The target is a DHHA1 domain-containing protein from Poales, possibly just one domain of it: MWWCHQGLPIMVFSTDEASNKAVIYAGVPADAPNGFKVLDWLTPSIAPLKGKGGGGKNGLAQGQGSDASRVKEAMELATQIASMKLS

The starting binder is a 112-residue nanobody: EVQLVESGGGLVQAGGSLRLSCVASGINLGSNVMAWYRQPPGNERDWVATIYERATTVADSVKGRFTVSRDNAKNTLYLQMNSLEPEDTATYYCWDQTNDIWGQGTLVTVSS

Predicted starting complex, target first:
């Protein structure tokens, strides 16, 4: 829904500090620049979370992390990677 | 066949520096997502740094002190650790997230 209005890549982190788990959702528009694939963005971004990417289709991907305390660092890395891929 | 081997750990006094190496065989590191983790005694593994292409990020607790880099000609990932503190004492592991492979670890002990 909010994805459709902006046409921008987005990454959403859902964390549970009690269980120290994170679920990460990423979306990349269908018309994203050549070479910007959602798994190539998600997978490196979640390394600080001890994360691994799951499957992805149609520009959408999901991942999981076992260290929810590192979301800030994961967001920083996600921003750097998006900047590299969009420029 | 694919292996990551850490080295460069040891005993160092607080304020000192060490450079850790992670040499890969069976793969090329150049485009892989690589990370350093550390496991303090009695604790879980904790993220230290990640490098992917030109992008790097380090944990807040080591910003300004640790730098991650790699040398593709030597197929080696590095962690430069400066201004070491006793709290940095841990076994340091390199991780190839792309292939989900860990090294065996190298112990760093920082004495006060």
């Amino acid at each position: 829904m909010w994805w459709c209005h902006q046409g921008l890549p987005i990454m959403v982190f859902s964390t549970d500090e009690a269980s120290n788990k994170a679920v990460i959702y990423a979306g990349v528009p269908a018309d994203a620049p050549n070479g910007f694939k959602v798994l190539d963005w998600l997978t490196p971004s979640i390394a600080p979370l001890k994360g691994k990417g799951g499957g992805g289709k149609n520009g959408l991907a999901q991942g999981q992390g076992s260290d929810a305390s590192r979301v800030k660092e994961a967001m920083e890395l996600a921003t750097q990677i998006a900047s590299m891929k969009l420029s | 066949e694919v292996q990551l081997v850490e080295s460069g750990g040891g005993l160092v006094q607080a304020g000192g520096s060490l450079r850790l190496s992670c040499v890969a065989s069976g793969i090329n590191l150049g485009s892989n997502v690589m990370a350093w983790y550390r496991q303090p005694p009695g604790n879980e593994r904790d993220w230290v740094a990640t490098i992917y292409e030109r992008a790097t990020t380090v944990a807040d607790s080591v910003k300004g002190r640790f730098t991650v880099s790699r040398d593709n000609a030597k197929n080696t990932l590095y962690l430069q650790m400066n201004s070491l503190e006793p709290e940095d004492t841990a076994t340091y592991y390199c991780w190839d997230q792309t292939n989900d492979i860990w090294g065996q670890g190298t112990l760093v002990t920082v004495s006060s």

The site is mostly helical. The target's P44, A47, L77, I81 and M84 offer nonpolar surface, bordered by charged residues such as K50, R70, E73, E76 and K85. The binder meets it with CDR2, nearby framework and a little of CDR1 and CDR3. Numbering runs sequentially along each chain and follows no antibody scheme.

Every structure and outcome here is computed, and nothing has been measured. Each round modifies the best design so far, the incumbent, and is judged against it.

## Round 1: T50M and R54I

In the binder's CDR2, T50 rests against the target's A47 and L77, and R54 against its M84. Together, T50M and R54I appear detrimental to predicted binding. The variant has no reliable placement on the target, so contacts cannot tell us which change is responsible.

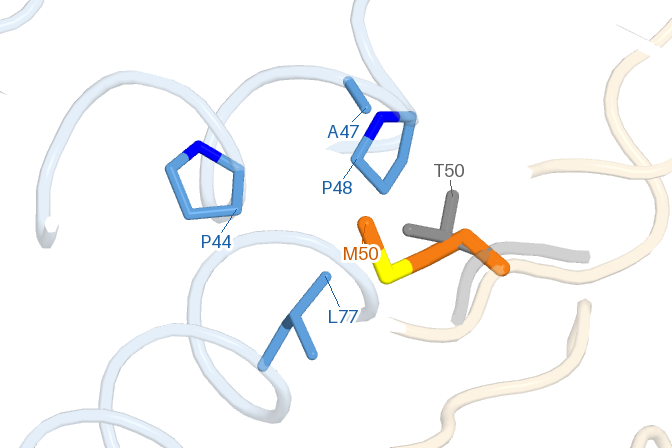
T50M near the target's P44, A47, P48 and L77, with the old side chain gray, the new one orange and target residues blue. Throughout, dashed lines are the polar contacts of just the one model drawn; the text counts only contacts that most of the models share.

## Round 2: Y52S

The binder's Y52, also in CDR2, lies against the target's P44 and I81. With Y52S, the binder ends up binding far worse in the model. No convincing pose emerges. Serine is probably too small to cover the nonpolar surface that the ring did.

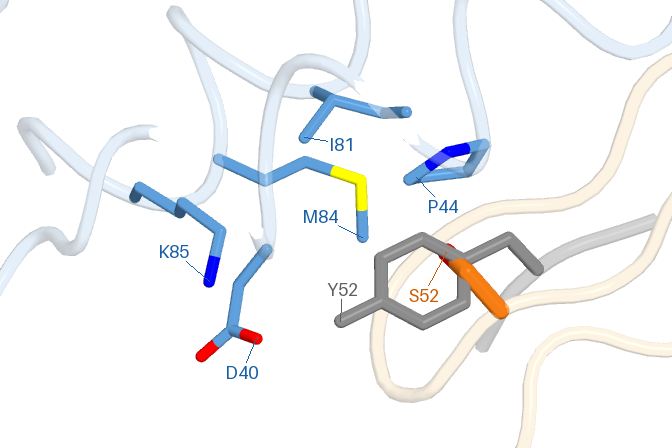
Y52S near the target's P44, I81 and M84.

## Round 3: R54L and A55P

The binder's R54 touches the target's M84, and its neighbor A55 touches the target's Q80. The changes are R54L and A55P, and what follows for predicted binding is no net effect. Both new side chains meet M84, but other contacts go, including a hydrogen bond from the binder's T56 backbone to Q80. Gains and losses may cancel, and the incumbent stays.

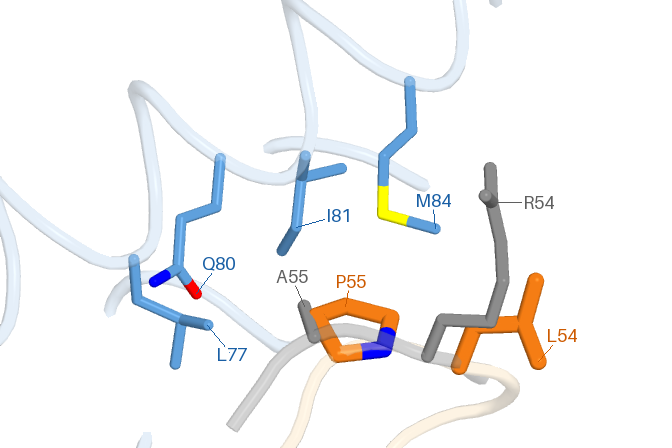
R54L and A55P near the target's L77, Q80, I81 and M84.

## Round 4: T57V

The binder's T57, in CDR2, sits against the target's L77. Variant T57V behaves as an improved binder in the prediction and becomes the incumbent. Valine keeps L77 and also reaches the target's E73 and E76. Trading a hydroxyl for a methyl likely suits the leucine and the hydrocarbon stems of those glutamates.

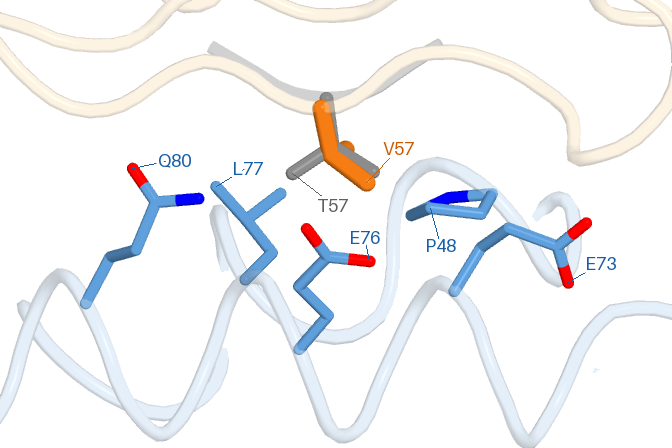
T57V near the target's E73, E76 and L77.

## Round 5: Y52F

Y52F removes only the hydroxyl from the binder's ring that covers the target's P44 and I81. Binding holds steady, per the model, and tyrosine stays. Phenylalanine makes the same contacts, suggesting that the ring does the work.

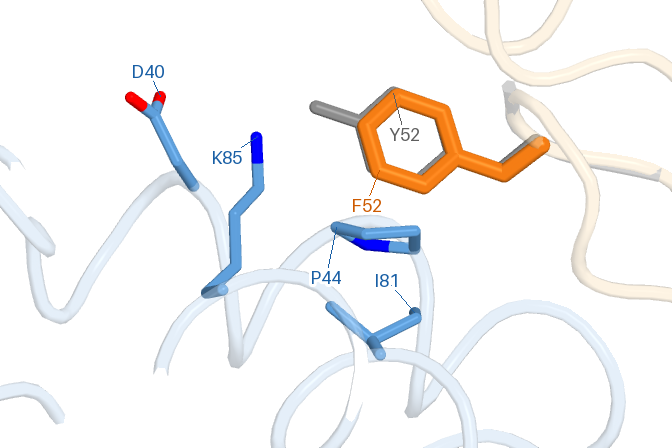
Y52F near the target's P44, I81 and K85.

## Round 6: Y52P and A55D

Y52P replaces the binder's ring over the target's P44 and I81, while A55D puts an acid where alanine meets the target's Q80. The pair appears severely detrimental to predicted binding. The model cannot settle on a pose. Losing the ring could be enough, given the serine result, though the aspartate may contribute.

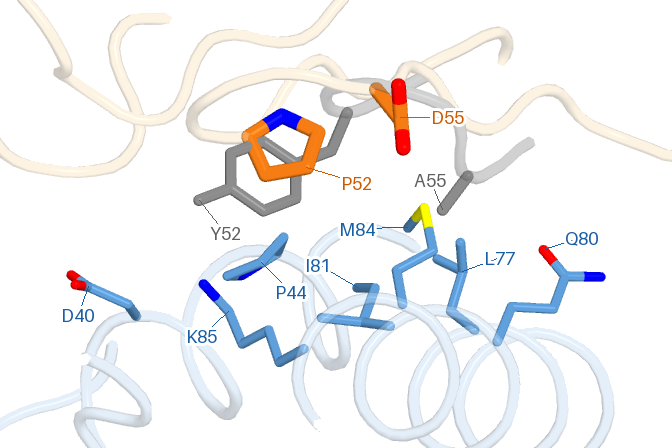
Y52P and A55D near the target's P44, Q80, I81 and M84.

## Round 7: Y52R

Y52R offers the target's P44 and I81 a long, charged side chain in place of the binder's tyrosine. The binder ends up with a far worse binding prediction and no dependable pose. Bulk alone seems insufficient, and a positive charge may sit poorly on this nonpolar patch near the target's K85.

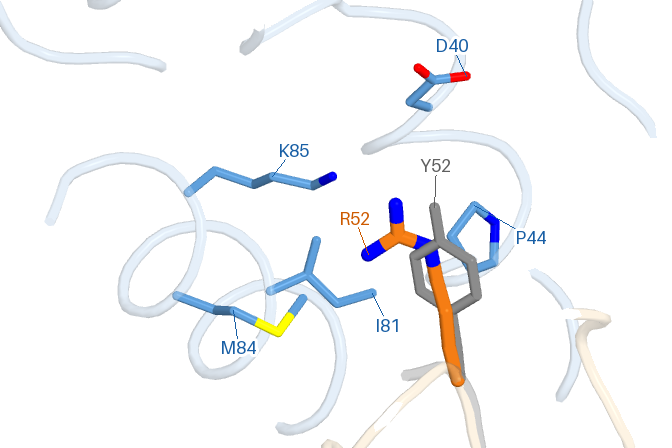
Y52R, laid onto the earlier design's pose, near the target's P44, I81 and K85.

## Round 8: A55V

The binder's A55, which touches only the target's Q80, is changed by A55V. What follows is an enhancement of predicted binding, and the change is kept. Valine spans the target's Q80, I81 and M84, plausibly filling space that alanine left open. Elsewhere, the binder's W95 gains contact with the target's A47 and K50, while backbone hydrogen bonds to the target's Q80 and E73 disappear.

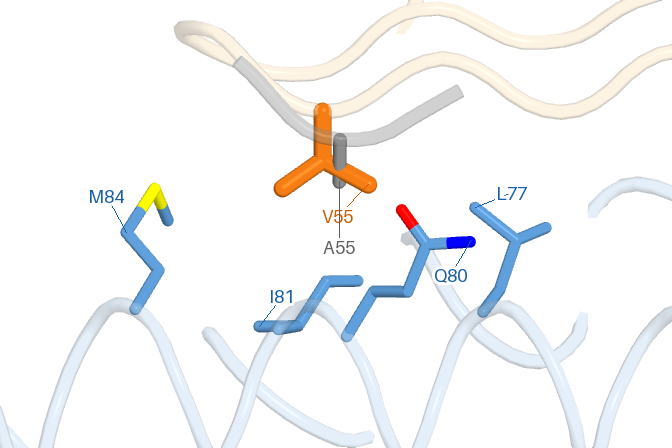
A55V near the target's Q80, I81 and M84.

## Round 9: T50S

T50S takes a methyl from the binder's threonine that contacts the target's A47 and L77. The variant behaves as a compromised binder in the model. Serine only grazes the target's A47, P48 and L77, so this position probably needs more reach.

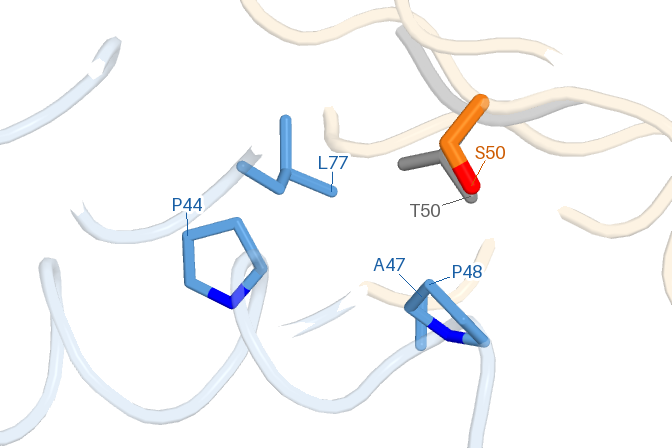
T50S near the target's A47, P48 and L77.

## Round 10: V58L and D100E

The binder's V58, in CDR2, has no lasting target contact, while D100 in CDR3 forms a salt bridge with the target's K52. With V58L and D100E, binding rises, per the model, and both are carried forward.

The new side chains explain little: L58 just brushes the target's E73, and E100 loses the salt bridge. Elsewhere, the binder's E44 pairs with the target's K50, its Y52 reaches the target's K85, and its R54 hydrogen-bonds to the target's S87, while its Y37 lets go. A small shift in pose may be responsible, but neither change can take the credit alone.

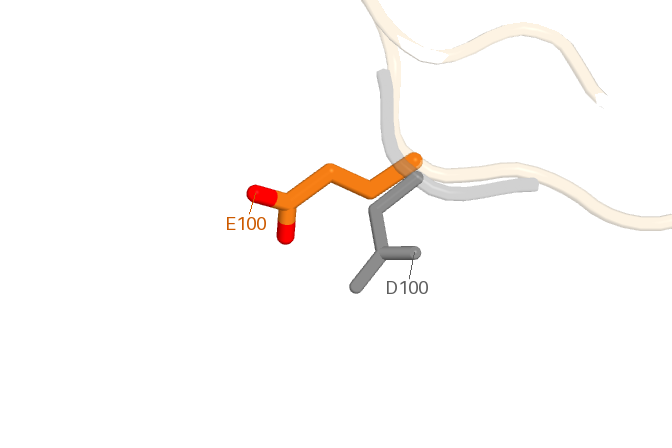
D100E, with the old binder laid onto the new pose and no target residue close enough to draw.

## Round 11: T50E and Q97L

The binder's T50 now touches the target's L77, and Q97 in CDR3 touches the target's T43 and P44. T50E with Q97L appears beneficial to predicted binding, making this the incumbent.

E50 extends to P44 as well as L77, and L97 keeps T43. The binder's W47 and Y52 also gain contact with the target's A47 and P44, respectively. The glutamate forms no salt bridge, so any contribution may come from its stem, though it cannot be separated from that of the leucine.

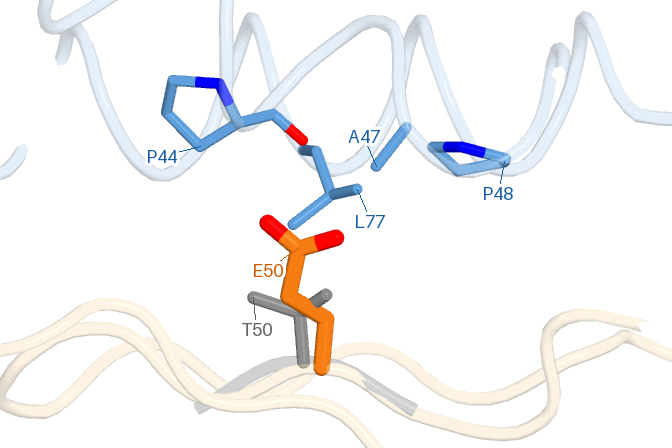
T50E near the target's P44, A47, P48 and L77.

## Round 12: E53D

E53D shortens a binder CDR2 side chain that leans on the target's M84. The binder ends up binding about as well as before in the prediction, so glutamate stays. Aspartate still reaches M84, suggesting that the exact length matters little.

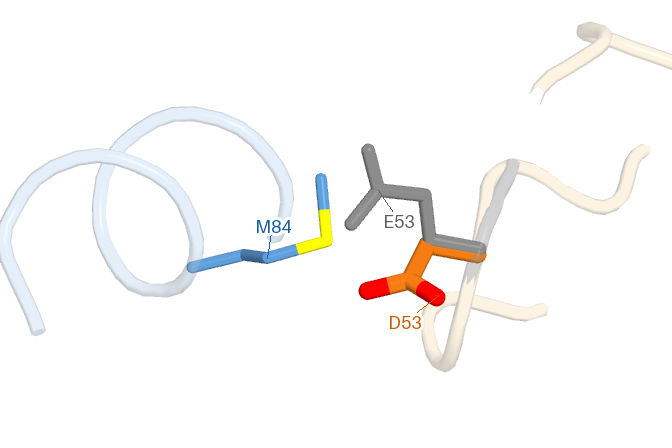
E53D beside the target's M84.

## Round 13: V57K

The binder's V57 lies across the target's E73, E76 and L77, and V57K gives it a positive charge. What follows is an impairment of predicted binding. Lysine keeps those contacts and forms a salt bridge with E76, but the binder's K63 loses its own bridge to that residue. The likely result is a swapped ion pair, paid for with a charge near L77.

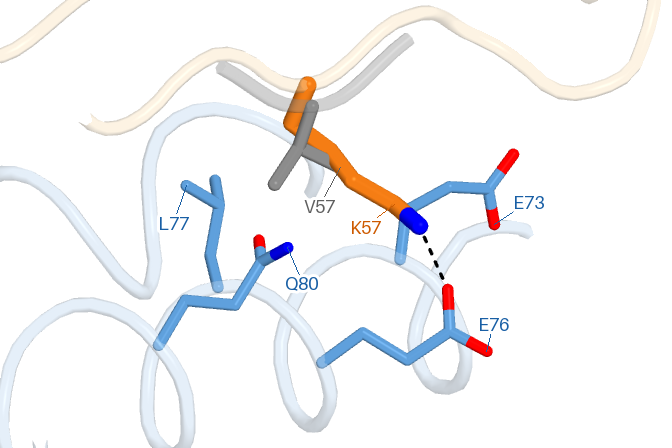
V57K near the target's E73, E76 and L77.

## Round 14: E53I and A59E

The binder's E53 contacts the target's M84, while A59 in CDR2 skims the target's R70 and E73. Variant E53I with A59E behaves as a badly compromised binder in the model. No trustworthy pose is found. The new glutamate might crowd the interface or repel E73, but the isoleucine could also be at fault.

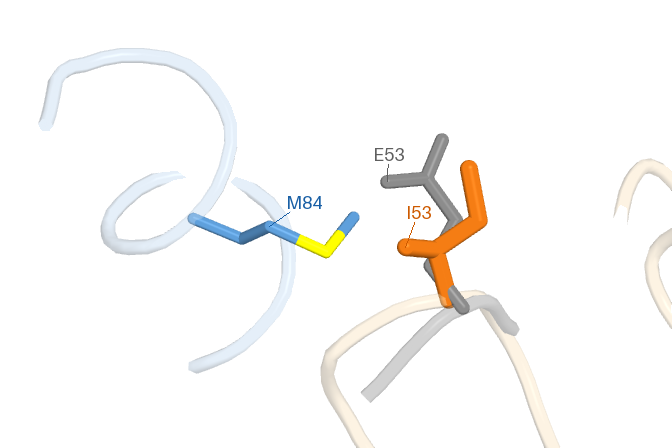
E53I, laid onto the earlier design's pose, beside the target's M84.

## Round 15: R54N and L97K

The binder's R54 lies against the target's M84 and hydrogen-bonds to its backbone and to S87, while the binder's L97 touches the target's T43. With R54N and L97K, binding drops, per the model. Asparagine hardly reaches M84 and makes neither hydrogen bond. Lysine keeps T43 and adds the target's A47 and a hydrogen bond to its G51 backbone. Thinner cover of M84 is a plausible cause, though the lysine cannot be cleared.

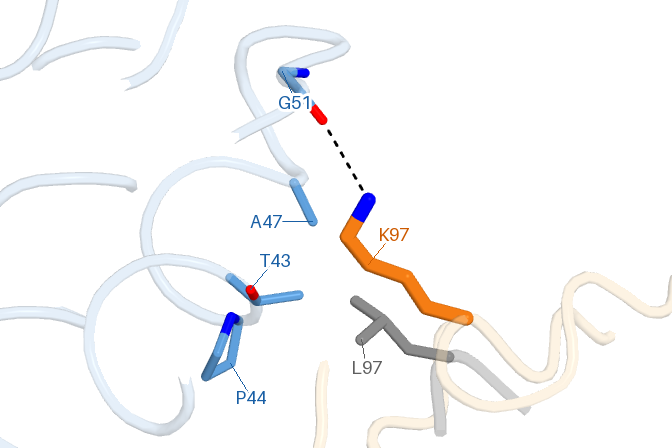
L97K near the target's T43, P44, A47 and G51.

## Round 16: Y52H and R54H

The binder's Y52 now spans the target's P44, I81, M84 and K85, hydrogen-bonding to the last, and R54 holds the target's M84 and S87. Y52H with R54H appears inconsequential for predicted binding, and the incumbent stands. H52 retains I81 and M84, and H54 retains M84, but the hydrogen bonds are gone. Ring packing seems to matter more here than those bonds.

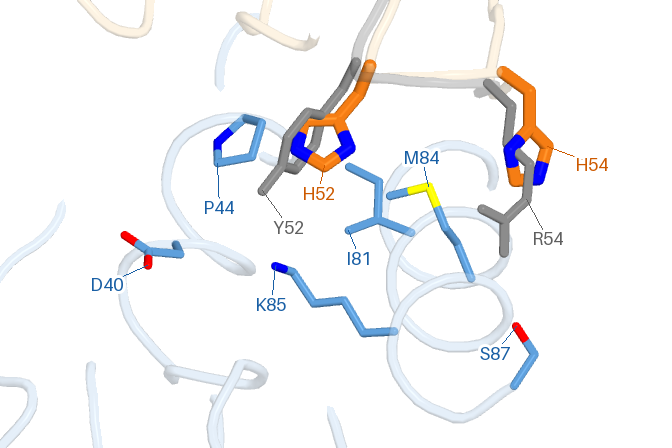
Y52H and R54H near the target's P44, I81, M84, K85 and S87.

## Round 17: V55T

The binder's V55 nestles against the target's Q80, I81 and M84. With V55T, the binder ends up binding worse in the prediction. Threonine keeps only Q80, and the binder's R54 loses its hydrogen bonds to the target. The shape is nearly unchanged, so the hydroxyl is probably a poor match for I81 and M84.

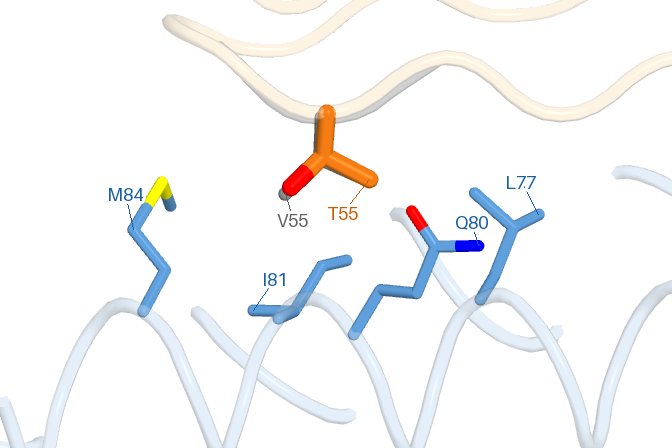
V55T near the target's Q80, I81 and M84.

## What this target wants

The best design comes from round 11 and carries T50E, A55V, T57V, V58L, Q97L and D100E. It is predicted to bind far better than the start, with a confidently modelled interface.

Its sequence is: EVQLVESGGGLVQAGGSLRLSCVASGINLGSNVMAWYRQPPGNERDWVAEIYERVTVLADSVKGRFTVSRDNAKNTLYLQMNSLEPEDTATYYCWDLTNEIWGQGTLVTVSS

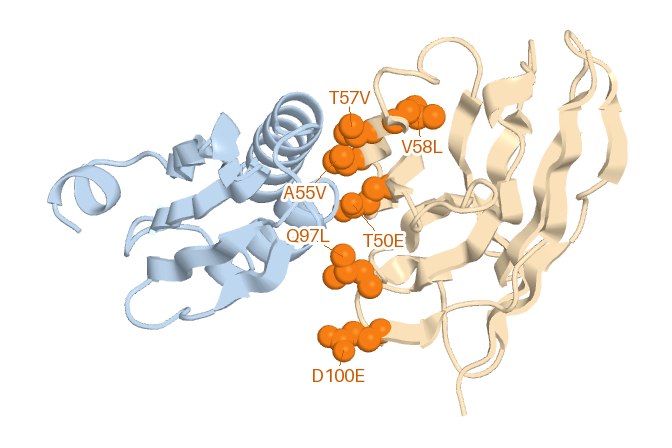
The final complex, with the target pale blue, the binder pale orange and side chains that differ from the start as orange spheres.

The predictions favor a CDR2 that covers the target's P44, L77, I81 and M84. Binder position 52 needs an aromatic ring: tyrosine or phenylalanine works, as does histidine alongside R54H. Positions 55 and 57 do best with valine, each preferring it to threonine. Position 50 seems to need enough reach to meet L77, and 54 enough to meet M84, though size alone guarantees nothing, as T50M with R54I shows. E50 with L97, and L58 with E100, are supported only as pairs.

Around this core, the binder's framework residues E44, D46, D60 and K63 form modelled salt bridges with the target's K50, R70, K72 and E76, respectively, although none was changed to test its worth.

The predictions argue against removing the ring at 52, shrinking 50 to serine, making 55 polar, or combining E53I with A59E. They also disfavor lysine at 57, where a new salt bridge comes at the cost of an existing one.